How can a binder grip a surface where greasy side chains lie among charged and polar ones? It has to cover the former while giving the latter either a partner or access to water. That is the problem posed by this site on the regulatory protein BlaI from Bacillota, and our binder is a nanobody. All structures and outcomes here are computed predictions, unverified by experiment.

The target sequence: MAEMKMGVVESHFADIIWANEPLHSRELVKLCEKELNWNRSTTYTVLRKLCERGIFQNNGGTVSSVLSKNDFYAVQSEQFVDETFEGSLPAFIAAFTQRKGISQQEAAEIRRMIDAAAGKE

The starting nanobody, our first baseline: QLQLQESGPGLVKPSETLSLTCTVSGGSVSDRSSFWSWIRQPPGKGLEWIGHIDHRRRTKYNPSLKNRVTISVDTSKNQFSLKLSSVTAADTAVYYCARLNLIIIEYDSRGQGTLVTVSS

Modelled complex:
């Protein structure tokens, strides 16, 4: 199994938790009712499912992440580049910029990130 | 096959530090796609995530325990460890080490568990 997947609806639910954690499950129910039009039962069922998978935890009614949003999408990004571009970050960047340009400010920020990841070079 | 085995004292006195080690075989603690995790189950209760450490030695801890938890890794012994300070009777539980597989987002390996009792 080379890819991890979460449905679009589950991703939106996860974003609610990542944006508001730590939060009480009562607050999560209210947010999901407002943003996803979910009833209480649906919210608790999905929360339990994701807690069993190790993504989130519910500690006495307080919900927080085990797997951060950054870590979740970092793994997905790595898998995507590995599978689609044979692990080539330059190939991925070339494809991305074919559709969307990179501003000078964005380029400078990316350069700083690359230097940090590569150890000052 | 990845296998995990907990070791450490089964009895710890109140206010002292609980210390456990997990020995990993059939895999490496340096694996990029793993969170090396500690979880516990107090008597009559569900499982509680304690924390984890990854290949870059980044840690994350359960907020309810965070000031008392230290997780570390020893790559030369292929082990990772838990220290839980200032224990009380509430910390009595079966402690498990586990691997969260980040590729499938699932715990796919867990030790048999070790009972740690906090008692004077």
């Amino acid at each position: 199994m080379a890819e991890m997947k979460m449905g679009v609806v589950e991703s939106h639910f996860a974003d609610i938790i990542w944006a508001n954690e730590p939060l009480h499950s009562r607050e999560l129910v209210k947010l999901c009712e407002k943003e996803l039009n979910w009833n209480r039962s649906t919210t608790y069922t999905v929360l339990r499912k994701l807690c069993e998978r190790g993504i989130f935890q519910n500690n006495g009614g307080t919900v927080s992440s085990v797997l951060s949003k950054n870590d979740f999408y970092a793994v997905q990004s790595e898998q995507f580049v590995d599978e689609t571009f044979e692990g080539s970050l330059p190939a991925f960047i070339a494809a991305f910029t074919q559709r969307k340009g990179i501003s000078q400010q964005e380029a400078a920020e990316i350069r700083r990130m690359i230097d940090a990841a590569a150890g000052k070079e | 096959q990845l296998q995990l085995q907990e070791s450490g004292p089964g009895l710890v006195k109140p206010s002292e530090t609980l210390s456990l080690t997990c020995t990993v075989s059939g895999g490496s603690v340096s694996d990029r796609s793993s969170f090396w995790s500690w979880i516990r189950q107090p008597p009559g209760k569900g499982l509680e995530w304690i924390g984890h450490i990854d290949h870059r030695r980044r840690t994350k801890y359960n907020p309810s325990l965070k000031n008392r938890v230290t997780i570390s890794v020893d790559t030369s012994k292929n082990q990772f460890s838990l220290k839980l300070s200032s224990v009380t009777a509430a910390d009595t539980a079966v402690y498990y080490c586990a691997r969260l597989n980040l590729i499938i987002i699932e715990y796919d390996s867990r030790g048999q568990g070790t009972l740690v009792t906090v008692s004077s």

Numbering runs sequentially along each chain, not by an antibody scheme. Substitutions are always in the binder.

## Leu102Thr and Glu106Arg

If we introduce Leu102Thr and Glu106Arg in CDR3, should we expect improvement? No, expect no meaningful change, so the baseline stays. The smaller threonine still rests against target Val75, and arginine, like the glutamate before it, only grazes target Arg53. Such a marginal contact may explain why reversing the charge is tolerated.

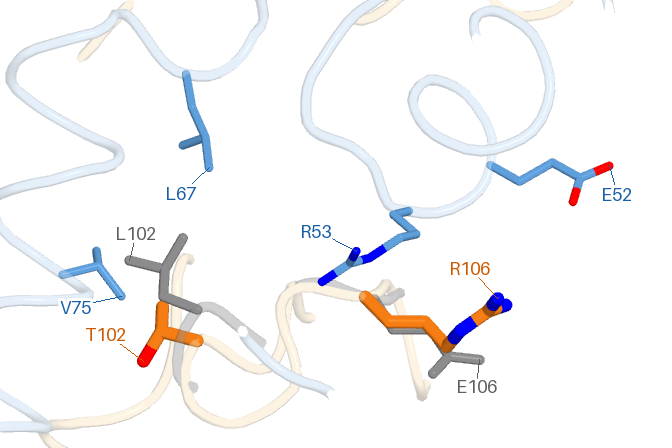
Leu102Thr and Glu106Arg near target Arg53 and Val75, with old side chains gray, new ones orange and target residues blue. These views use one predicted model apiece and draw its polar contacts as dashes; the text follows the consensus of the predictions, so the two can differ.

## Ile105Trp

Does Ile105Trp give the target a stronger partner? Yes, a stronger one is predicted, and it becomes the baseline. Isoleucine at this CDR3 position touches target Met4, Ile55 and Leu67. Tryptophan gives up Met4 but adds target Arg53, Phe72 and Val75, with a backbone hydrogen bond to Arg53. Its broad ring plausibly covers more of the hydrophobic patch.

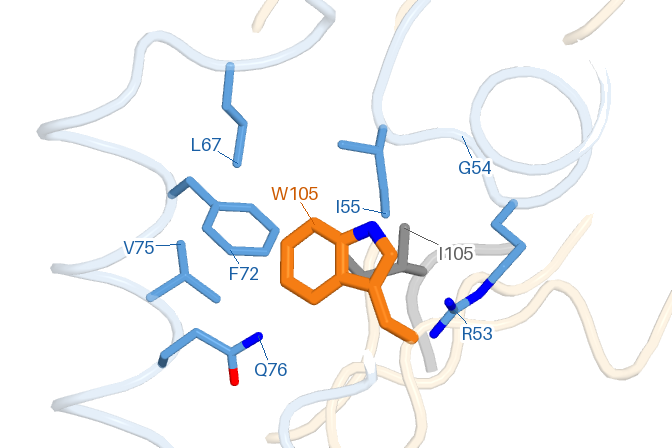
Ile105Trp among target Arg53, Ile55, Leu67, Phe72 and Val75.

## Arg58His and Tyr107Trp

Do Arg58His and Tyr107Trp weaken or strengthen the association? They greatly weaken it in the prediction, and no reliable binding arrangement emerges. In the baseline, CDR2's Arg58 forms a salt bridge with target Glu78, while CDR3's Tyr107 lies against target Arg53 and Gly54. Mostly neutral histidine could forfeit the bridge, or tryptophan could fit poorly; we cannot separate the two.

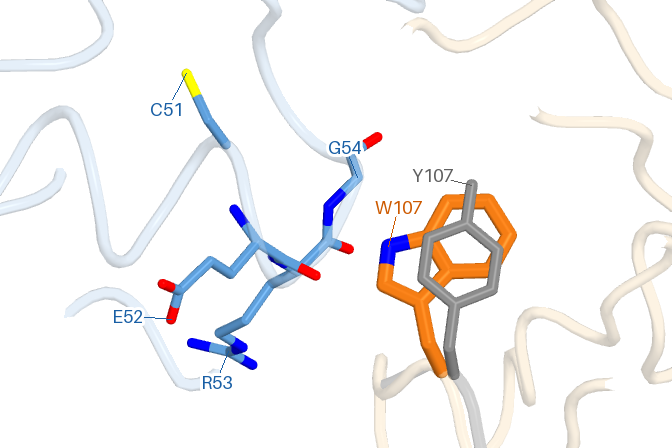
Tyr107Trp, laid onto the earlier pose, near target Arg53 and Gly54.

## Leu100Thr, Ile104Ala and Tyr107Ile

How do Leu100Thr, Ile104Ala and Tyr107Ile change affinity? They are predicted to lower it sharply, leaving the binder's placement uncertain. Leu100 hardly reaches the target, but Ile104 touches target Ala2 and makes a backbone hydrogen bond to target Arg53, which Tyr107 also covers. Shrinking all three may remove support for CDR3.

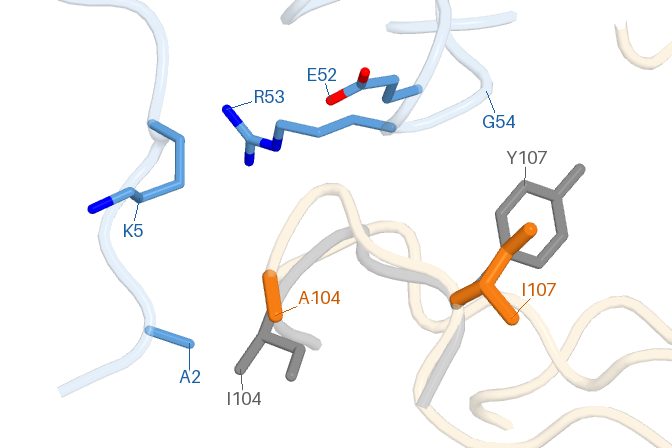
Tyr107Ile and Ile104Ala, laid onto the earlier pose, near target Ala2, Arg53 and Gly54.

## Ser33Tyr

Is binding with Ser33Tyr in CDR1 stronger or weaker? Weaker, by prediction. Serine hydrogen-bonds to target Gln79, whereas tyrosine leans on target Val75 and Glu78 and bonds to Asp82. The binder shifts, however: its Arg32 loses a backbone bond to Gln79, its Phe35 leaves Val75, and its Arg58 loses the Glu78 bridge. Accommodating the ring apparently costs more than it returns, and the Ile105Trp baseline stands.

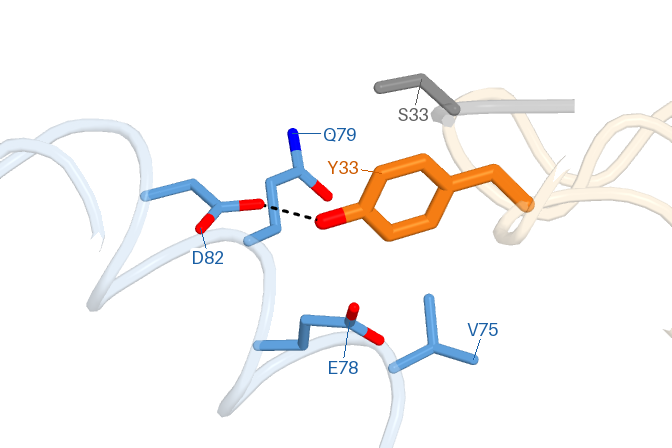
Ser33Tyr beside target Val75, Glu78, Gln79 and Asp82.

## Arg56Trp and Leu102Asp

True or false: Arg56Trp with Leu102Asp strengthens binding? False; computed binding is far weaker, with no dependable complex. CDR2's Arg56 is peripheral, but Leu102 sits against target Val75 and Gln79. Aspartate would bring negative charge to a nonpolar spot on an acidic helix. That is a likely penalty, although the tryptophan may contribute.

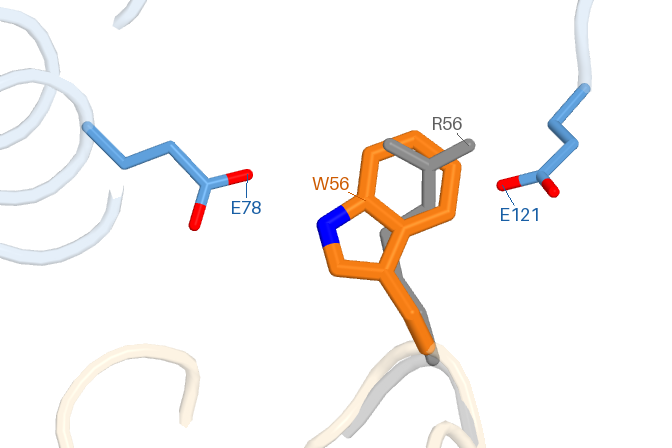
Arg56Trp, laid onto the earlier pose, near target Glu78 and Glu121.

## Arg56Lys and Glu106Gln

Should we expect Arg56Lys with Glu106Gln to improve the binder? Yes, improvement is expected, and both join Trp105 in the baseline. Arg56 skims target Glu78 and Glu121, while lysine has no lasting contact. Position 106 only brushes target Arg53 either way. Binder Ile103 gains contact with target Glu83, but the contacts do not clearly explain the result.

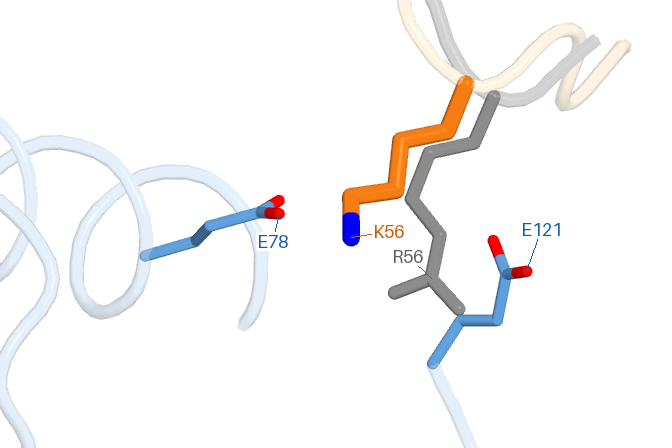
Arg56Lys near target Glu78 and Glu121.

## Ser33Tyr with Lys56 and Gln106 present

Would Ser33Tyr make a stronger partner of this baseline? No, a weaker one is predicted. Serine's hydrogen bonds to target Gln79 and Glu83 give way to tyrosine's bonds to Glu78 and Asp82. The binder again shifts, losing the same contacts from its Arg32, Phe35 and Arg58. Attractive local bonds must be weighed against changes across the interface.

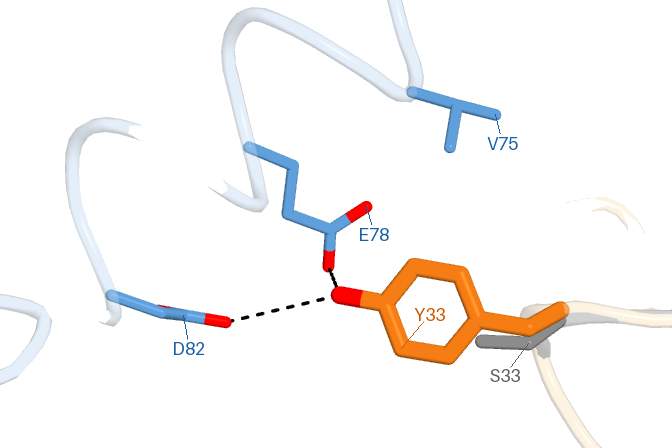
Ser33Tyr near target Val75, Glu78 and Asp82, with the old binder laid onto the new pose.

## Trp105Leu and Gln106Glu

Do Trp105Leu and Gln106Glu tighten or loosen the association? They loosen it greatly in the model, which finds no trustworthy placement. Leucine offers less surface to target Ile55, Leu67, Phe72 and Val75, and glutamate restores a charge at the interface's edge. Lost packing is a plausible cause, but neither substitution is tested alone.

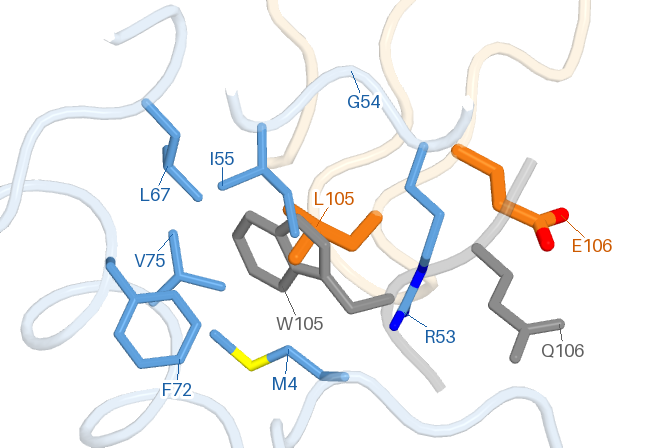
Trp105Leu and Gln106Glu near target Arg53, Ile55, Leu67 and Phe72.

## Ile104Leu, Trp105Leu and Gln106Glu

What do Ile104Leu, Trp105Leu and Gln106Glu do to affinity? They leave predicted affinity about unchanged, so the baseline stays. In a shifted pose, Leu105 meets target Lys5, Ile55 and Phe72, Glu106 rests on target Arg53, and positions 104 and 105 keep their backbone bonds to it. Only Ile104Leu distinguishes this variant from the previous one, so it accounts for the recovery. Perhaps moving the side chain's branch away from the backbone lets the loop settle differently.

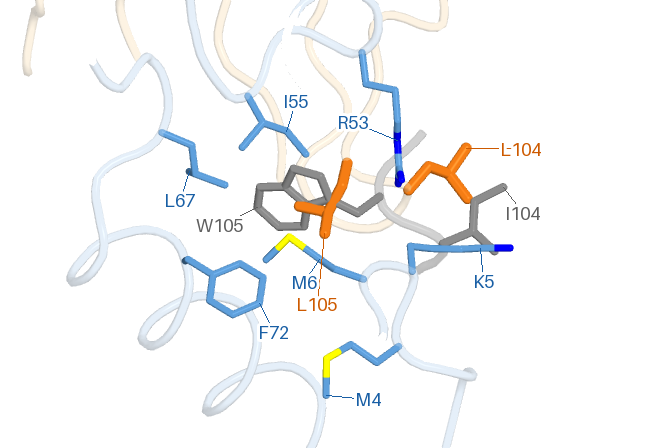
Trp105Leu and Ile104Leu near target Lys5, Arg53, Ile55 and Phe72.

## Leu102Ile and Ile104Leu

Which word fits binding with Leu102Ile and Ile104Leu, stronger or weaker? Much weaker, as modelled. Ile102 keeps target Gln79 but loses Val75, and Leu104 trades the backbone bond to target Arg53 for contact with target Met4. Binder Ser33 also loses its bond to Gln79. Even between isomers, shape seems to matter, and Leu104 is no guarantee of benefit.

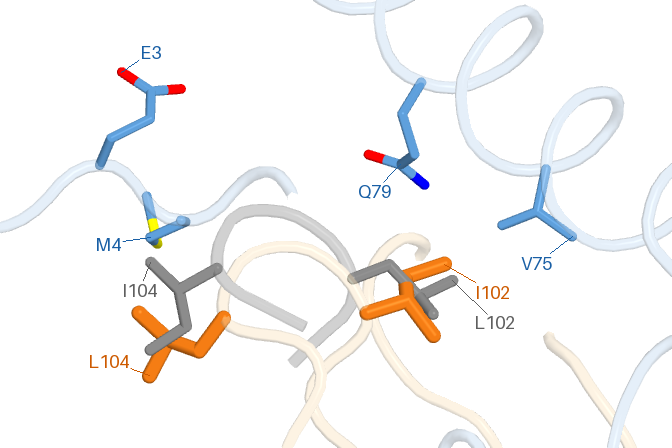
Leu102Ile and Ile104Leu near target Met4, Val75 and Gln79.

## Arg32Lys, Phe35Lys and Ile104Arg

True or false: Arg32Lys, Phe35Lys and Ile104Arg together strengthen binding? False; expected binding falls steeply, and the complex cannot be placed with confidence. In the baseline's CDR1, Arg32 pairs with target Asp82 and Phe35 covers target Leu67 and Val75. Burying a lysine on those hydrophobic residues should be costly, though disturbing the salt bridge or Ile104's backbone bond could also matter.

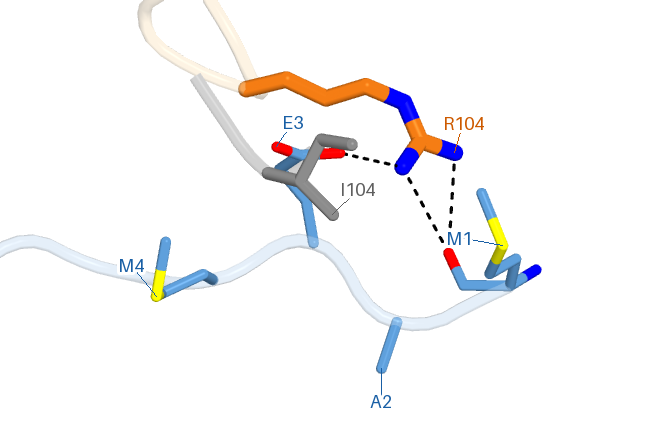
Ile104Arg near target Met1, Ala2, Glu3 and Met4.

## Phe35Trp and Leu102His

If we introduce Phe35Trp and Leu102His, should the binder improve? No, expect a large decline, without a convincing bound structure. Both original side chains touch target Val75. A larger ring at one position and a polar ring at the other may spoil the fit around that valine.

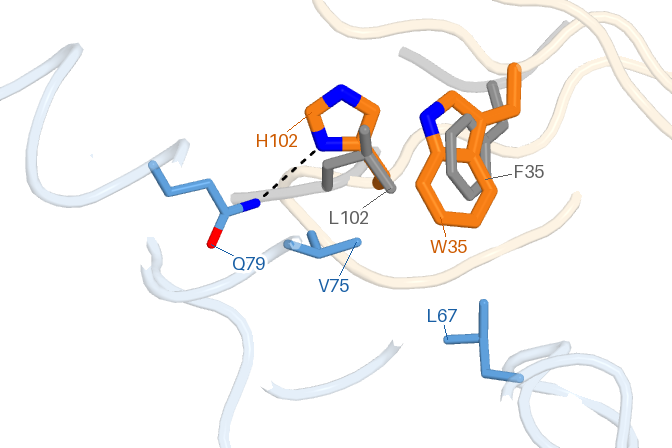
Leu102His and Phe35Trp near target Leu67, Val75 and Gln79.

## His52Met and Tyr107Asn

Do His52Met and Tyr107Asn offer the target a stronger partner? No, the prediction is a far weaker one, with no settled pose. CDR2's His52 scarcely meets target Val66 and Leu67, whereas Tyr107 lies on target Gly54. Glycine leaves backbone exposed for a ring to cover, which small, polar asparagine may do poorly. Still, every replacement of Tyr107 has come with other substitutions.

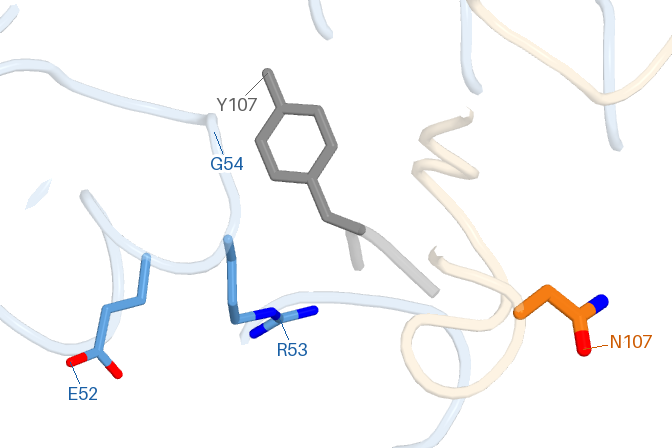
Tyr107Asn, laid onto the earlier pose, near target Glu52, Arg53 and Gly54.

## Ser33Tyr, Ile104Leu and Trp105Leu

Do Ser33Tyr, Ile104Leu and Trp105Leu weaken or strengthen the association? They are predicted to strengthen it, and all three enter the baseline. Tyr33 exchanges serine's bonds for packing on target Val75 and Glu78 and a hydrogen bond to Asp82. Leu104 loses the backbone bond to target Arg53, while Leu105 keeps its own and packs only against target Phe72.

The pose shifts, bringing binder Arg32 to target Glu78 and binder Phe35 to target Asp71. The same contacts appear with Ser33Tyr alone and in the earlier variant carrying Leu104 and Leu105. We can infer that the tyrosine and the leucine pair suit a similar pose, whereas Trp105 prefers another.

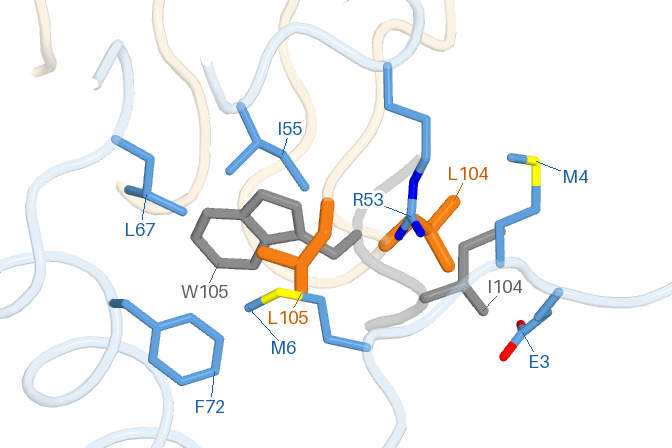
Trp105Leu and Ile104Leu near target Glu3, Arg53 and Phe72.

## What does this target want?

The best design, predicted to be far better than the start, carries Ser33Tyr, Arg56Lys, Ile104Leu, Ile105Leu and Glu106Gln.

Its sequence: QLQLQESGPGLVKPSETLSLTCTVSGGSVSDRYSFWSWIRQPPGKGLEWIGHIDHKRRTKYNPSLKNRVTISVDTSKNQFSLKLSSVTAADTAVYYCARLNLILLQYDSRGQGTLVTVSS

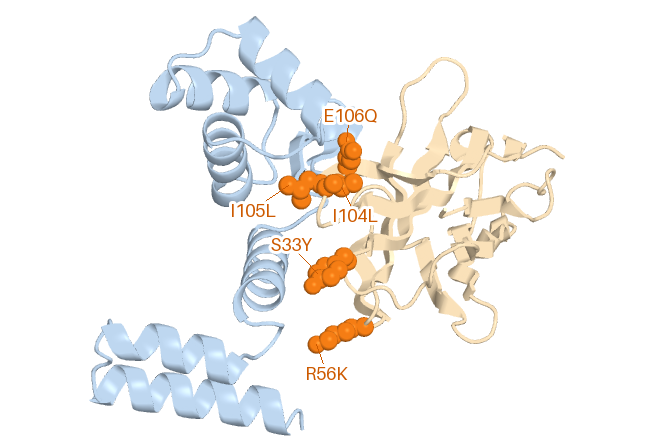
The final complex, with the target pale blue, the binder pale orange and side chains that differ from the start as orange spheres.

The predictions favor a closely fitted hydrophobic center: binder Phe35 on target Leu67, Leu102 on target Val75, Leu105 on target Phe72, and Tyr107 over target Arg53 and Gly54, with CDR3 backbone bonds to Arg53. Around it they favor polar partners. Binder Arg32 pairs with target Glu78 and Asp82, and binder Arg58 with target Asp71, while binder Lys60 and Asn62 hydrogen-bond to the target's strands.

Positions 33, 104 and 105 are best chosen together: serine at 33 is favored alongside Ile104 and Trp105, while tyrosine does well with the two leucines. Lys56 and Gln106 help as a pair, for unclear reasons. The predictions disfavor variants that put charge at 35 or 102, disturb the packing around target Val75, or replace Tyr107, although each of these warnings rests on combined substitutions.